The target was an SRPBCC family protein from Azospirillum, possibly a single domain of it.

Target sequence: MRKLFAATAALLLTAAPALAAPAKATKSTQVTESVRLSVPVDQVWPSVGPFCGLSDWHPAVEKCELRQDAKGQLRLITVKGGGVIEERLLSASDTQHRITYSILSSLLPVKDYTATLSATPSGKGTKLVWTARFTPNGASEAEAKKVISGIFTSGFDGLKQRLGAQ

Starting nanobody (VHH), numbered sequentially along the chain: QVQLVESGGGLVQSGDSLRLSCTASGRIDDFFIIGWYRQAPGKRRELVADIWFGVLPIYADSVKGRFTISRDNTKDTVYLQMNSLKPEDTAVYYCNAVDSKTGGDYWGKGTQVTVSS

Folding the sequences together gives this model.
Amino acid sequence: MRKLFAATAALLLTAAPALAAPAKATKSTQVTESVRLSVPVDQVWPSVGPFCGLSDWHPAVEKCELRQDAKGQLRLITVKGGGVIEERLLSASDTQHRITYSILSSLLPVKDYTATLSATPSGKGTKLVWTARFTPNGASEAEAKKVISGIFTSGFDGLKQRLGAQ
Amino acid sequence: QVQLVESGGGLVQSGDSLRLSCTASGRIDDFFIIGWYRQAPGKRRELVADIWFGVLPIYADSVKGRFTISRDNTKDTVYLQMNSLKPEDTAVYYCNAVDSKTGGDYWGKGTQVTVSS
Repeated sequence: MRKLFAATAALLLTAAPALAAPAKATKSTQVTESVRLSVPVDQVWPSVGPFCGLSDWHPAVEKCELRQDAKGQLRLITVKGGGVIEERLLSASDTQHRITYSILSSLLPVKDYTATLSATPSGKGTKLVWTARFTPNGASEAEAKKVISGIFTSGFDGLKQRLGAQ
Repeated sequence: QVQLVESGGGLVQSGDSLRLSCTASGRIDDFFIIGWYRQAPGKRRELVADIWFGVLPIYADSVKGRFTISRDNTKDTVYLQMNSLKPEDTAVYYCNAVDSKTGGDYWGKGTQVTVSS
């Protein structure tokens, strides 16, 4: 005589906690930061133009690693304190001194993020402009803008120190 | 030089709460990251919780829903509220900060947390 053991697996479906009805910002926002450096563009751009050059000048960056996939070049940025930011190079011009990139993954409170960093002559020196466009995600608009602005201004402070400028 | 001083560690029972404090000798607004790591005996040091740019809290999965990081800029202090403590939370807890301008990486000396069964 066969003894049938009926194993009843009770699947406890725990509903994921509903996020509080978000005041979800569906529209994009923008952060722009600029700095003037006392050195000419030709002395600035060798630090700024290479896609992983930021590991040499941005104080928040522990290391940067270039990667290539079917869609082109990307960088893996290891941040001091932990975390990895993965970014896609969208365009670069060493003659116009401009790079444009997007974020593929990060812990930053943004989505649909695109940014441009550019250098132009300013008197005998250089004006750097860093602009990002993004939708806030996982934080308020003000909080997300503060994080991105802090990244940009910290990077400019690092460039000043590296180049002995200003 | 920046100094970070932890306090509030101790011996507690499983299920208890404890609050850690980390006081900086400088302004905590000068750090893009400030928060807490822990190291249990024989284990690697691991992230517990960080605040990025004063506004974005990041938690390790093992502490989400139990631990809360917060800050008080008027006292240049960061807090870690630890609720529902478990024996596996037993570790030395270190304050860590990274300077926004220099990337200087600062560590406190640590405070022991021991959670008995």

All structures and effects on binding were evaluated by computation, not measured.

The first variant was F53->Y; predicted binding to the target was preserved. In the binder's CDR2, F53 lay against V147, G150 and I151 of a target helix. Tyrosine kept these contacts and added hydrogen bonds to the target's G150 backbone and S154, while binder S100 lost its own backbone bond to S154. The gains and the loss may have cancelled, and the starting design remained the baseline.

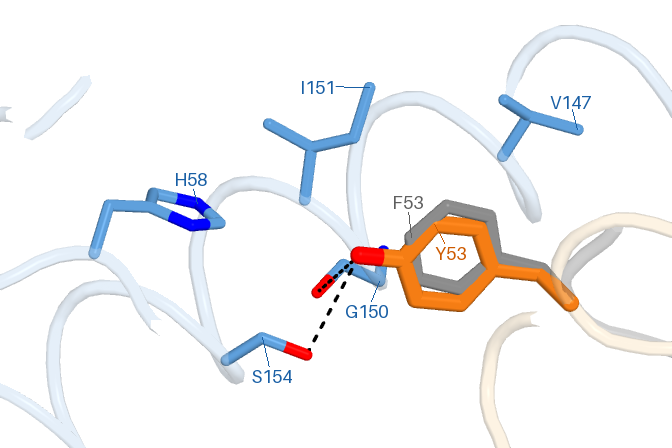
F53->Y near target V147, G150, I151 and S154, with the old side chain in gray, the new one in orange and target residues in blue. In every panel, a dashed line is a polar contact in that particular model; the description keeps to bonds found in a majority of the models.

G103->E was likely a major setback for binding. This CDR3 glycine had made a backbone hydrogen bond to K80 in a target loop. Although a glutamate near a lysine might look attractive, the variant could not be placed on the target with confidence. The backbone contact may have depended on glycine's small size or flexibility.

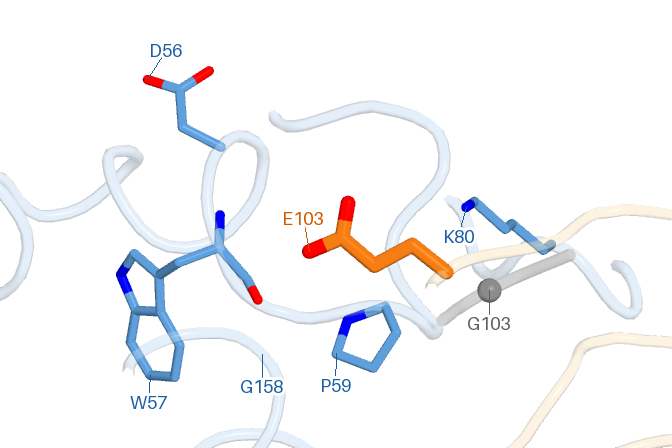
G103->E with target D56, W57, P59 and K80.

Put simply, S100->R was predicted to make the binder stick more tightly. In CDR3, serine had offered a backbone hydrogen bond to target S154. Arginine kept it and added a hydrogen bond to T153 on the same helix, a plausible benefit of a longer polar side chain. Although binder I58 lost contact with target L107, this variant became the baseline.

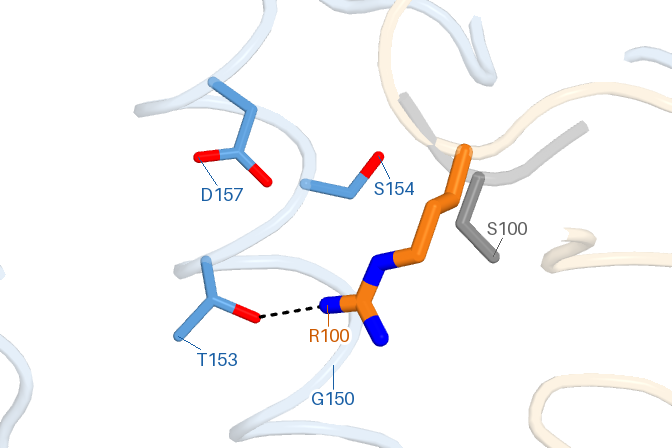
S100->R beside target G150, T153, S154 and D157.

Following G103->V, the binder was expected to bind far more weakly. As with glutamate, no reliable complex emerged to replace the one in which glycine bonded to target K80. A charged and a hydrophobic replacement had now fared alike, suggesting that the difficulty lay in adding a side chain, whatever its charge.

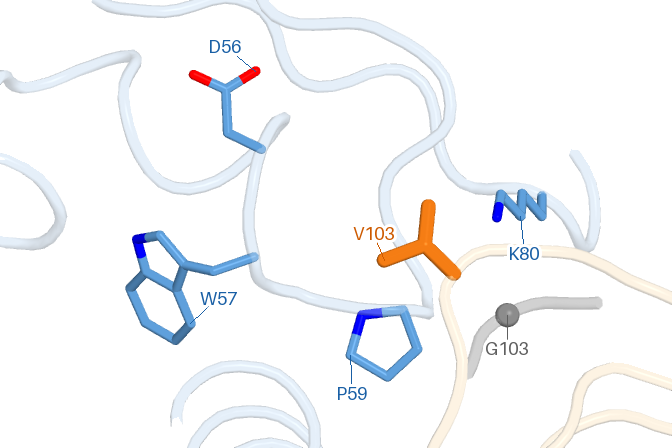
G103->V with target D56, W57, P59 and K80.

What R100->Y + T102->I did to predicted binding was weaken it greatly. R100 had hydrogen-bonded to the target's T153 and S154, whereas its CDR3 neighbour T102 only grazed P59 and Q161. Both replacements were more hydrophobic, but the variant's position on the target was too uncertain to read contacts from, and neither mutation could be blamed alone.

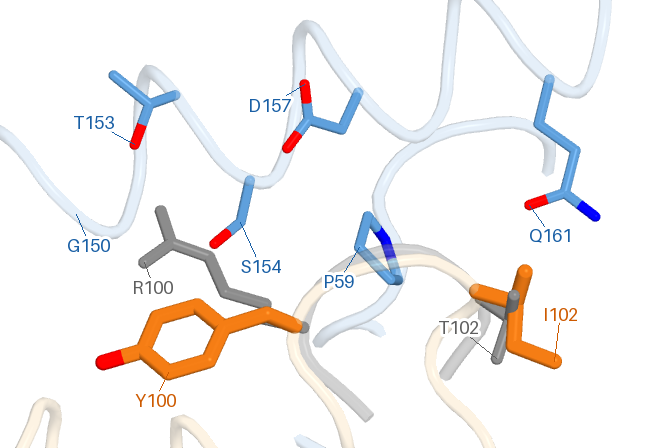
R100->Y + T102->I with target P59, T153, S154, D157 and Q161.

The next variant was L56->R; modelled binding was sharply diminished. The CDR2 leucine had rested on the target's P109 and V147. Arginine kept P109 and reached G138, hydrogen-bonding to its backbone, but left V147, and binder K101 lost its packing against target D157. A new hydrogen bond apparently could not pay for putting a charge on this largely nonpolar patch.

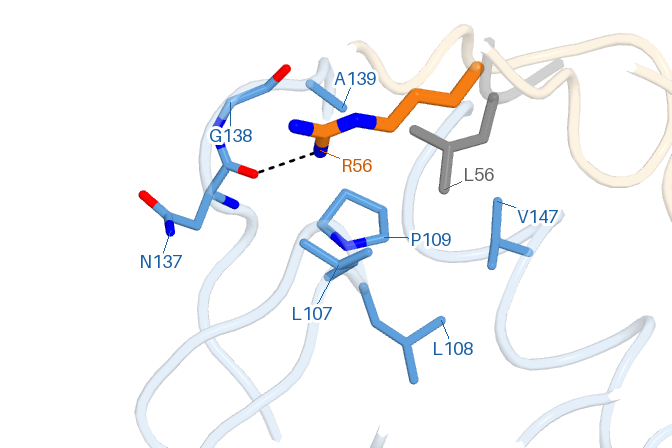
L56->R near target L107, P109, G138 and V147.

K101->Q was likely a setback for binding. In the baseline this CDR3 lysine packed against target D157, and glutamine did the same, so the contacts did not explain the decline. Losing a positive charge beside an aspartate may have mattered, although the salt bridge seen in the starting design was already absent from the baseline.

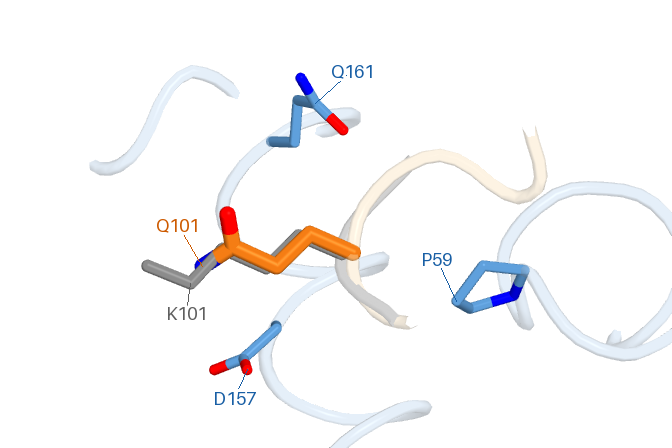
K101->Q with target P59, D157 and Q161.

With L56->Y + K101->S, the binder was predicted to hold the target more tightly. Tyrosine retained leucine's contacts with the target's P109 and V147, extended them to L108 and A139, and hydrogen-bonded to the L107 backbone. Serine still packed against target D157, but also hydrogen-bonded to it and made a backbone bond to Q161. Binder F32 gained contact with target K80 as well.

Both mutations made chemical sense: a broad ring with a polar tip lay on a nonpolar patch edged by backbone, and a short hydroxyl side chain met a carboxylate. Their shares of the gain could not be separated, and both were carried into the new baseline.

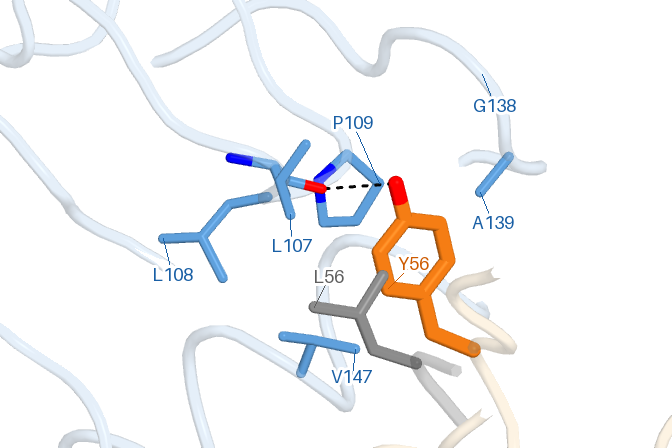
L56->Y among target L107, L108, P109, A139 and V147.

Following I33->Y + Y56->M, predicted binding was much weaker. In CDR1, tyrosine touched target G81 just as isoleucine had. Methionine at binder position 56 kept only the target's P109 and V147, giving up L108, A139 and the bond to L107. Binder F32 and W52 also lost packing, though R100 gained a salt bridge to target D157. The shrunken patch at 56 was a plausible cause, but the larger residue at 33 may have contributed.

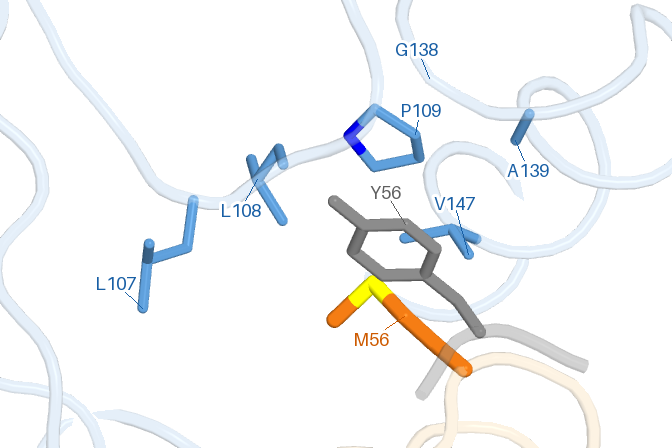
Y56->M among target L107, L108, P109, A139 and V147.

What V98->W did to computed binding was weaken it. Both side chains at this CDR3 position packed against target K80, so the larger ring found no new partner. Meanwhile binder F32 lost the target's V79 and K80, and S101 lost its packing on D157. The extra bulk probably disturbed neighbours that already fitted well.

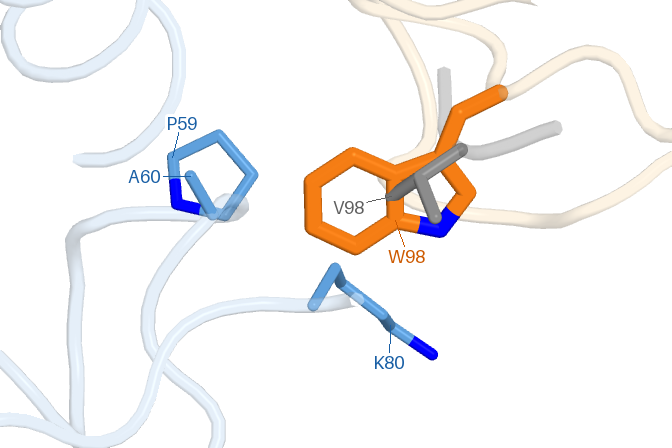
V98->W beside target P59, A60 and K80.

Next came I33->S + V55->E; predicted binding was diminished. Serine lost isoleucine's contact with target G81. In CDR2, V55 had lain against the target's E143 and K146, and glutamate kept both contacts, forming a salt bridge with K146 but bringing its negative charge close to E143. Binder F32, Y56 and S101 also lost some packing. Repulsion may have offset the salt bridge, though the loss at position 33 could equally have been responsible.

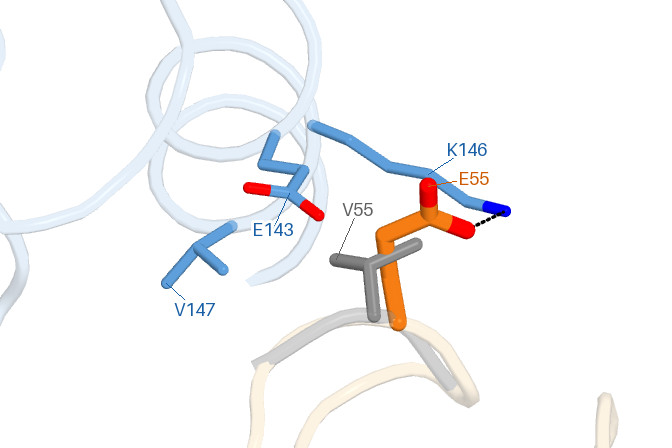
V55->E with target E143, K146 and V147.

S101->Y was likely a step backward for binding. Tyrosine still packed against target D157, but serine's hydrogen bond to that residue and its backbone bond to Q161 both disappeared. Each side chain carried a hydroxyl, yet tyrosine's sat much farther from the backbone, presumably too far to serve the same partner.

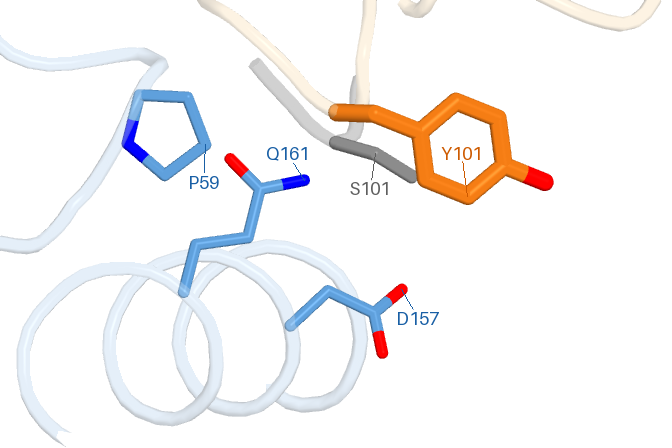
S101->Y with target P59, D157 and Q161.

I33->L was predicted to make the binder stick to the target more tightly. Isoleucine had packed against target G81, whereas leucine only brushed K80 and G81, so direct contacts did not account for the gain. Moving the branch away from the backbone might have helped CDR1 settle, but that was conjecture. L33 was carried into the baseline.

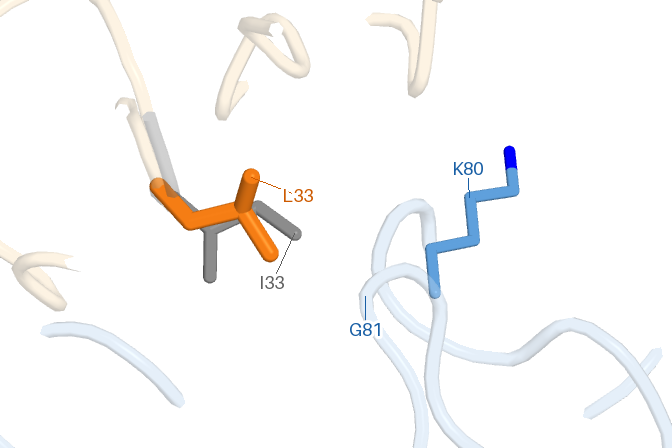
I33->L beside target K80 and G81.

Following F53->D, the binder was expected to bind far more weakly. Phenylalanine had covered the target's V147, G150 and I151, while aspartate made only glancing contact with K146 and G150. Binder F32 picked up G150 and I151 but lost K80, and the contacts of binder V55 with E143 and R100 with T153 also went. A short, charged side chain seemed poorly suited to this nonpolar helix face, where the target's glycine left room for a ring.

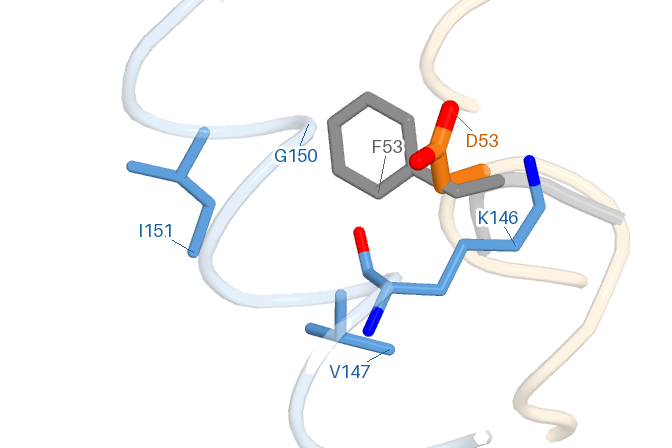
F53->D near target K146, V147, G150 and I151.

What F53->H did to predicted binding was weaken it severely. Histidine kept the target's V147 and G150 but lost I151. Binder F32 again gained I151 and lost K80, and S101 lost its packing on D157. Since tyrosine had been tolerated earlier, the site appeared to need a large, mostly hydrophobic ring, and histidine was probably too small and polar.

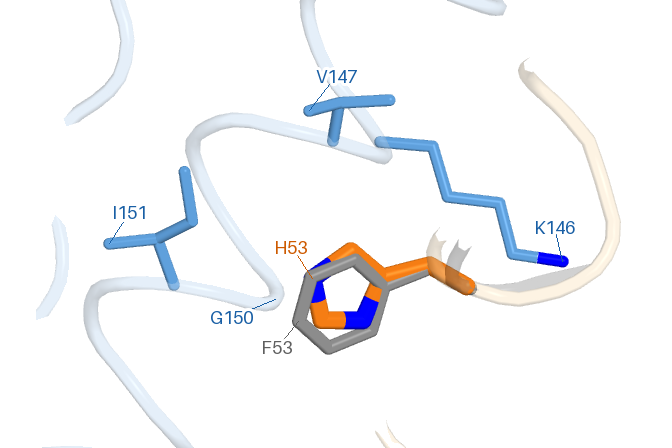
F53->H near target K146, V147, G150 and I151.

Another variant was Y56->L + T102->L; computed binding was greatly diminished. Leucine at binder position 56 held only the target's P109 and V147, losing L108, A139 and the bond to L107. At 102, where threonine had made little contact, leucine packed against the target's W57, P59, G158, Q161 and R162 and made a backbone bond to Q161. However, binder R100 and S101 lost their hydrogen bonds to target S154 and D157, respectively, although R100 gained a salt bridge to D157. Either mutation could have been costly, and the many new contacts at 102 did not rescue the pair.

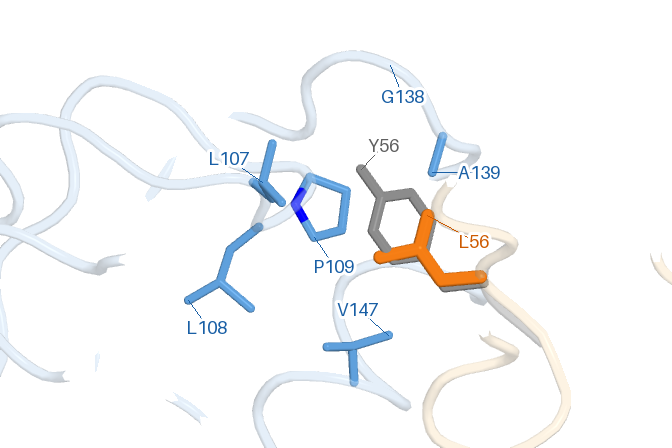
Y56->L among target L107, L108, P109, A139 and V147.

Y56->R was likely a large setback for binding. Arginine preserved the hydrogen bond to the target's L107 backbone and the contact with P109, but gave up L108, A139 and V147. Binder S101 also lost its packing on D157 and its bond to Q161. Because the L107 bond survived this single mutation, much of tyrosine's value probably lay in its uncharged ring covering the patch.

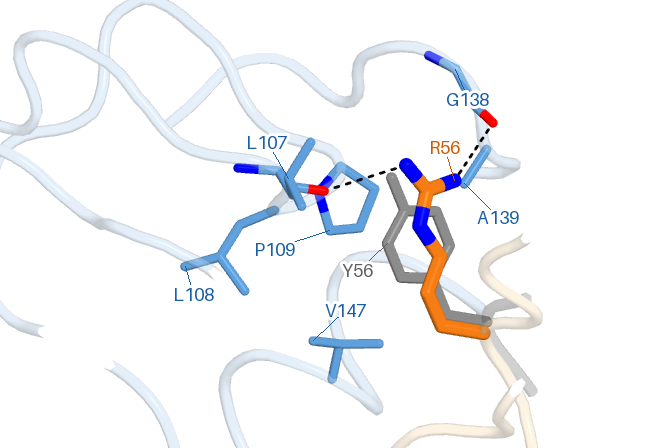
Y56->R among target L107, L108, P109, A139 and V147.

Put simply, D50->F was predicted to make the binder stick far less tightly. This CDR2 aspartate had only skimmed target G81, and phenylalanine found no stable target contact. Binder W52 gained target L107, but framework residue Y37 lost its hydrogen bond to the G81 backbone. D50 may therefore have played a supporting role that a bulky hydrophobic ring could not fill.

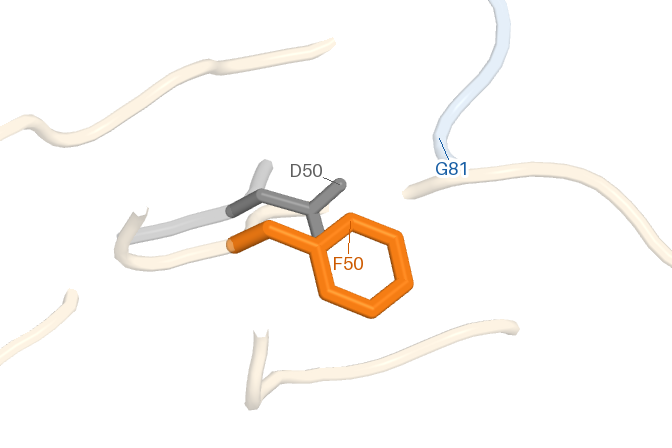
D50->F near target G81.

The best design overall carried I33->L + L56->Y + S100->R + K101->S. It had a confidently modelled interface and was predicted to bind far better than the starting nanobody.

Final sequence: QVQLVESGGGLVQSGDSLRLSCTASGRIDDFFLIGWYRQAPGKRRELVADIWFGVYPIYADSVKGRFTISRDNTKDTVYLQMNSLKPEDTAVYYCNAVDRSTGGDYWGKGTQVTVSS

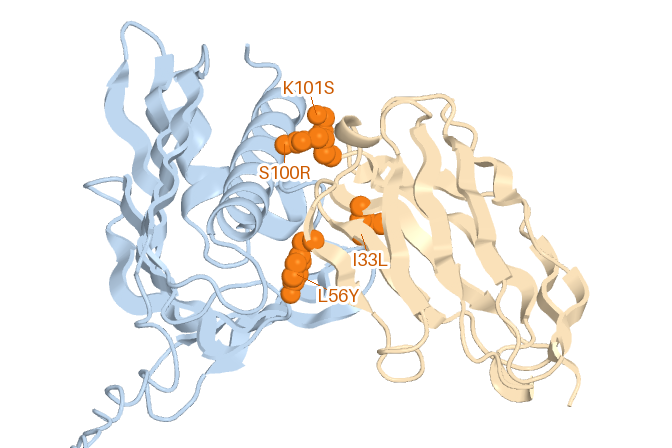
The final complex, with the target in pale blue, the binder in pale orange and the side chains that differ from the start as orange spheres.

For this target, the predictions favored large aromatic side chains in CDR2. Binder position 53 needed phenylalanine or tyrosine over the target's V147, G150 and I151. Position 56 did best with tyrosine, which covered the target's L108, P109, A139 and V147 while bonding to the L107 backbone. Around them, binder W52 met target V79 and L108, I58 met L107, and V55 met E143 and K146.

Farther along the target helix, the predictions favored polar CDR3 residues of suitable length: a long arginine at 100 for the target's T153 and S154, and a short serine at 101 for D157 and Q161. Around the target's K80 and G81, they favored keeping binder G103, a compact V98 and D50, with leucine at 33. Binder F32 and Y37 also made contacts there, but were never varied.

The changes to avoid, on these predictions, were a small polar residue at binder position 53, arginine at 56, bulky rings at 50, 98 or 101, and replacement of the glycine at 103. A new hydrogen bond or salt bridge was not enough in itself, and the variants that improved were those that left most of the existing interface in place.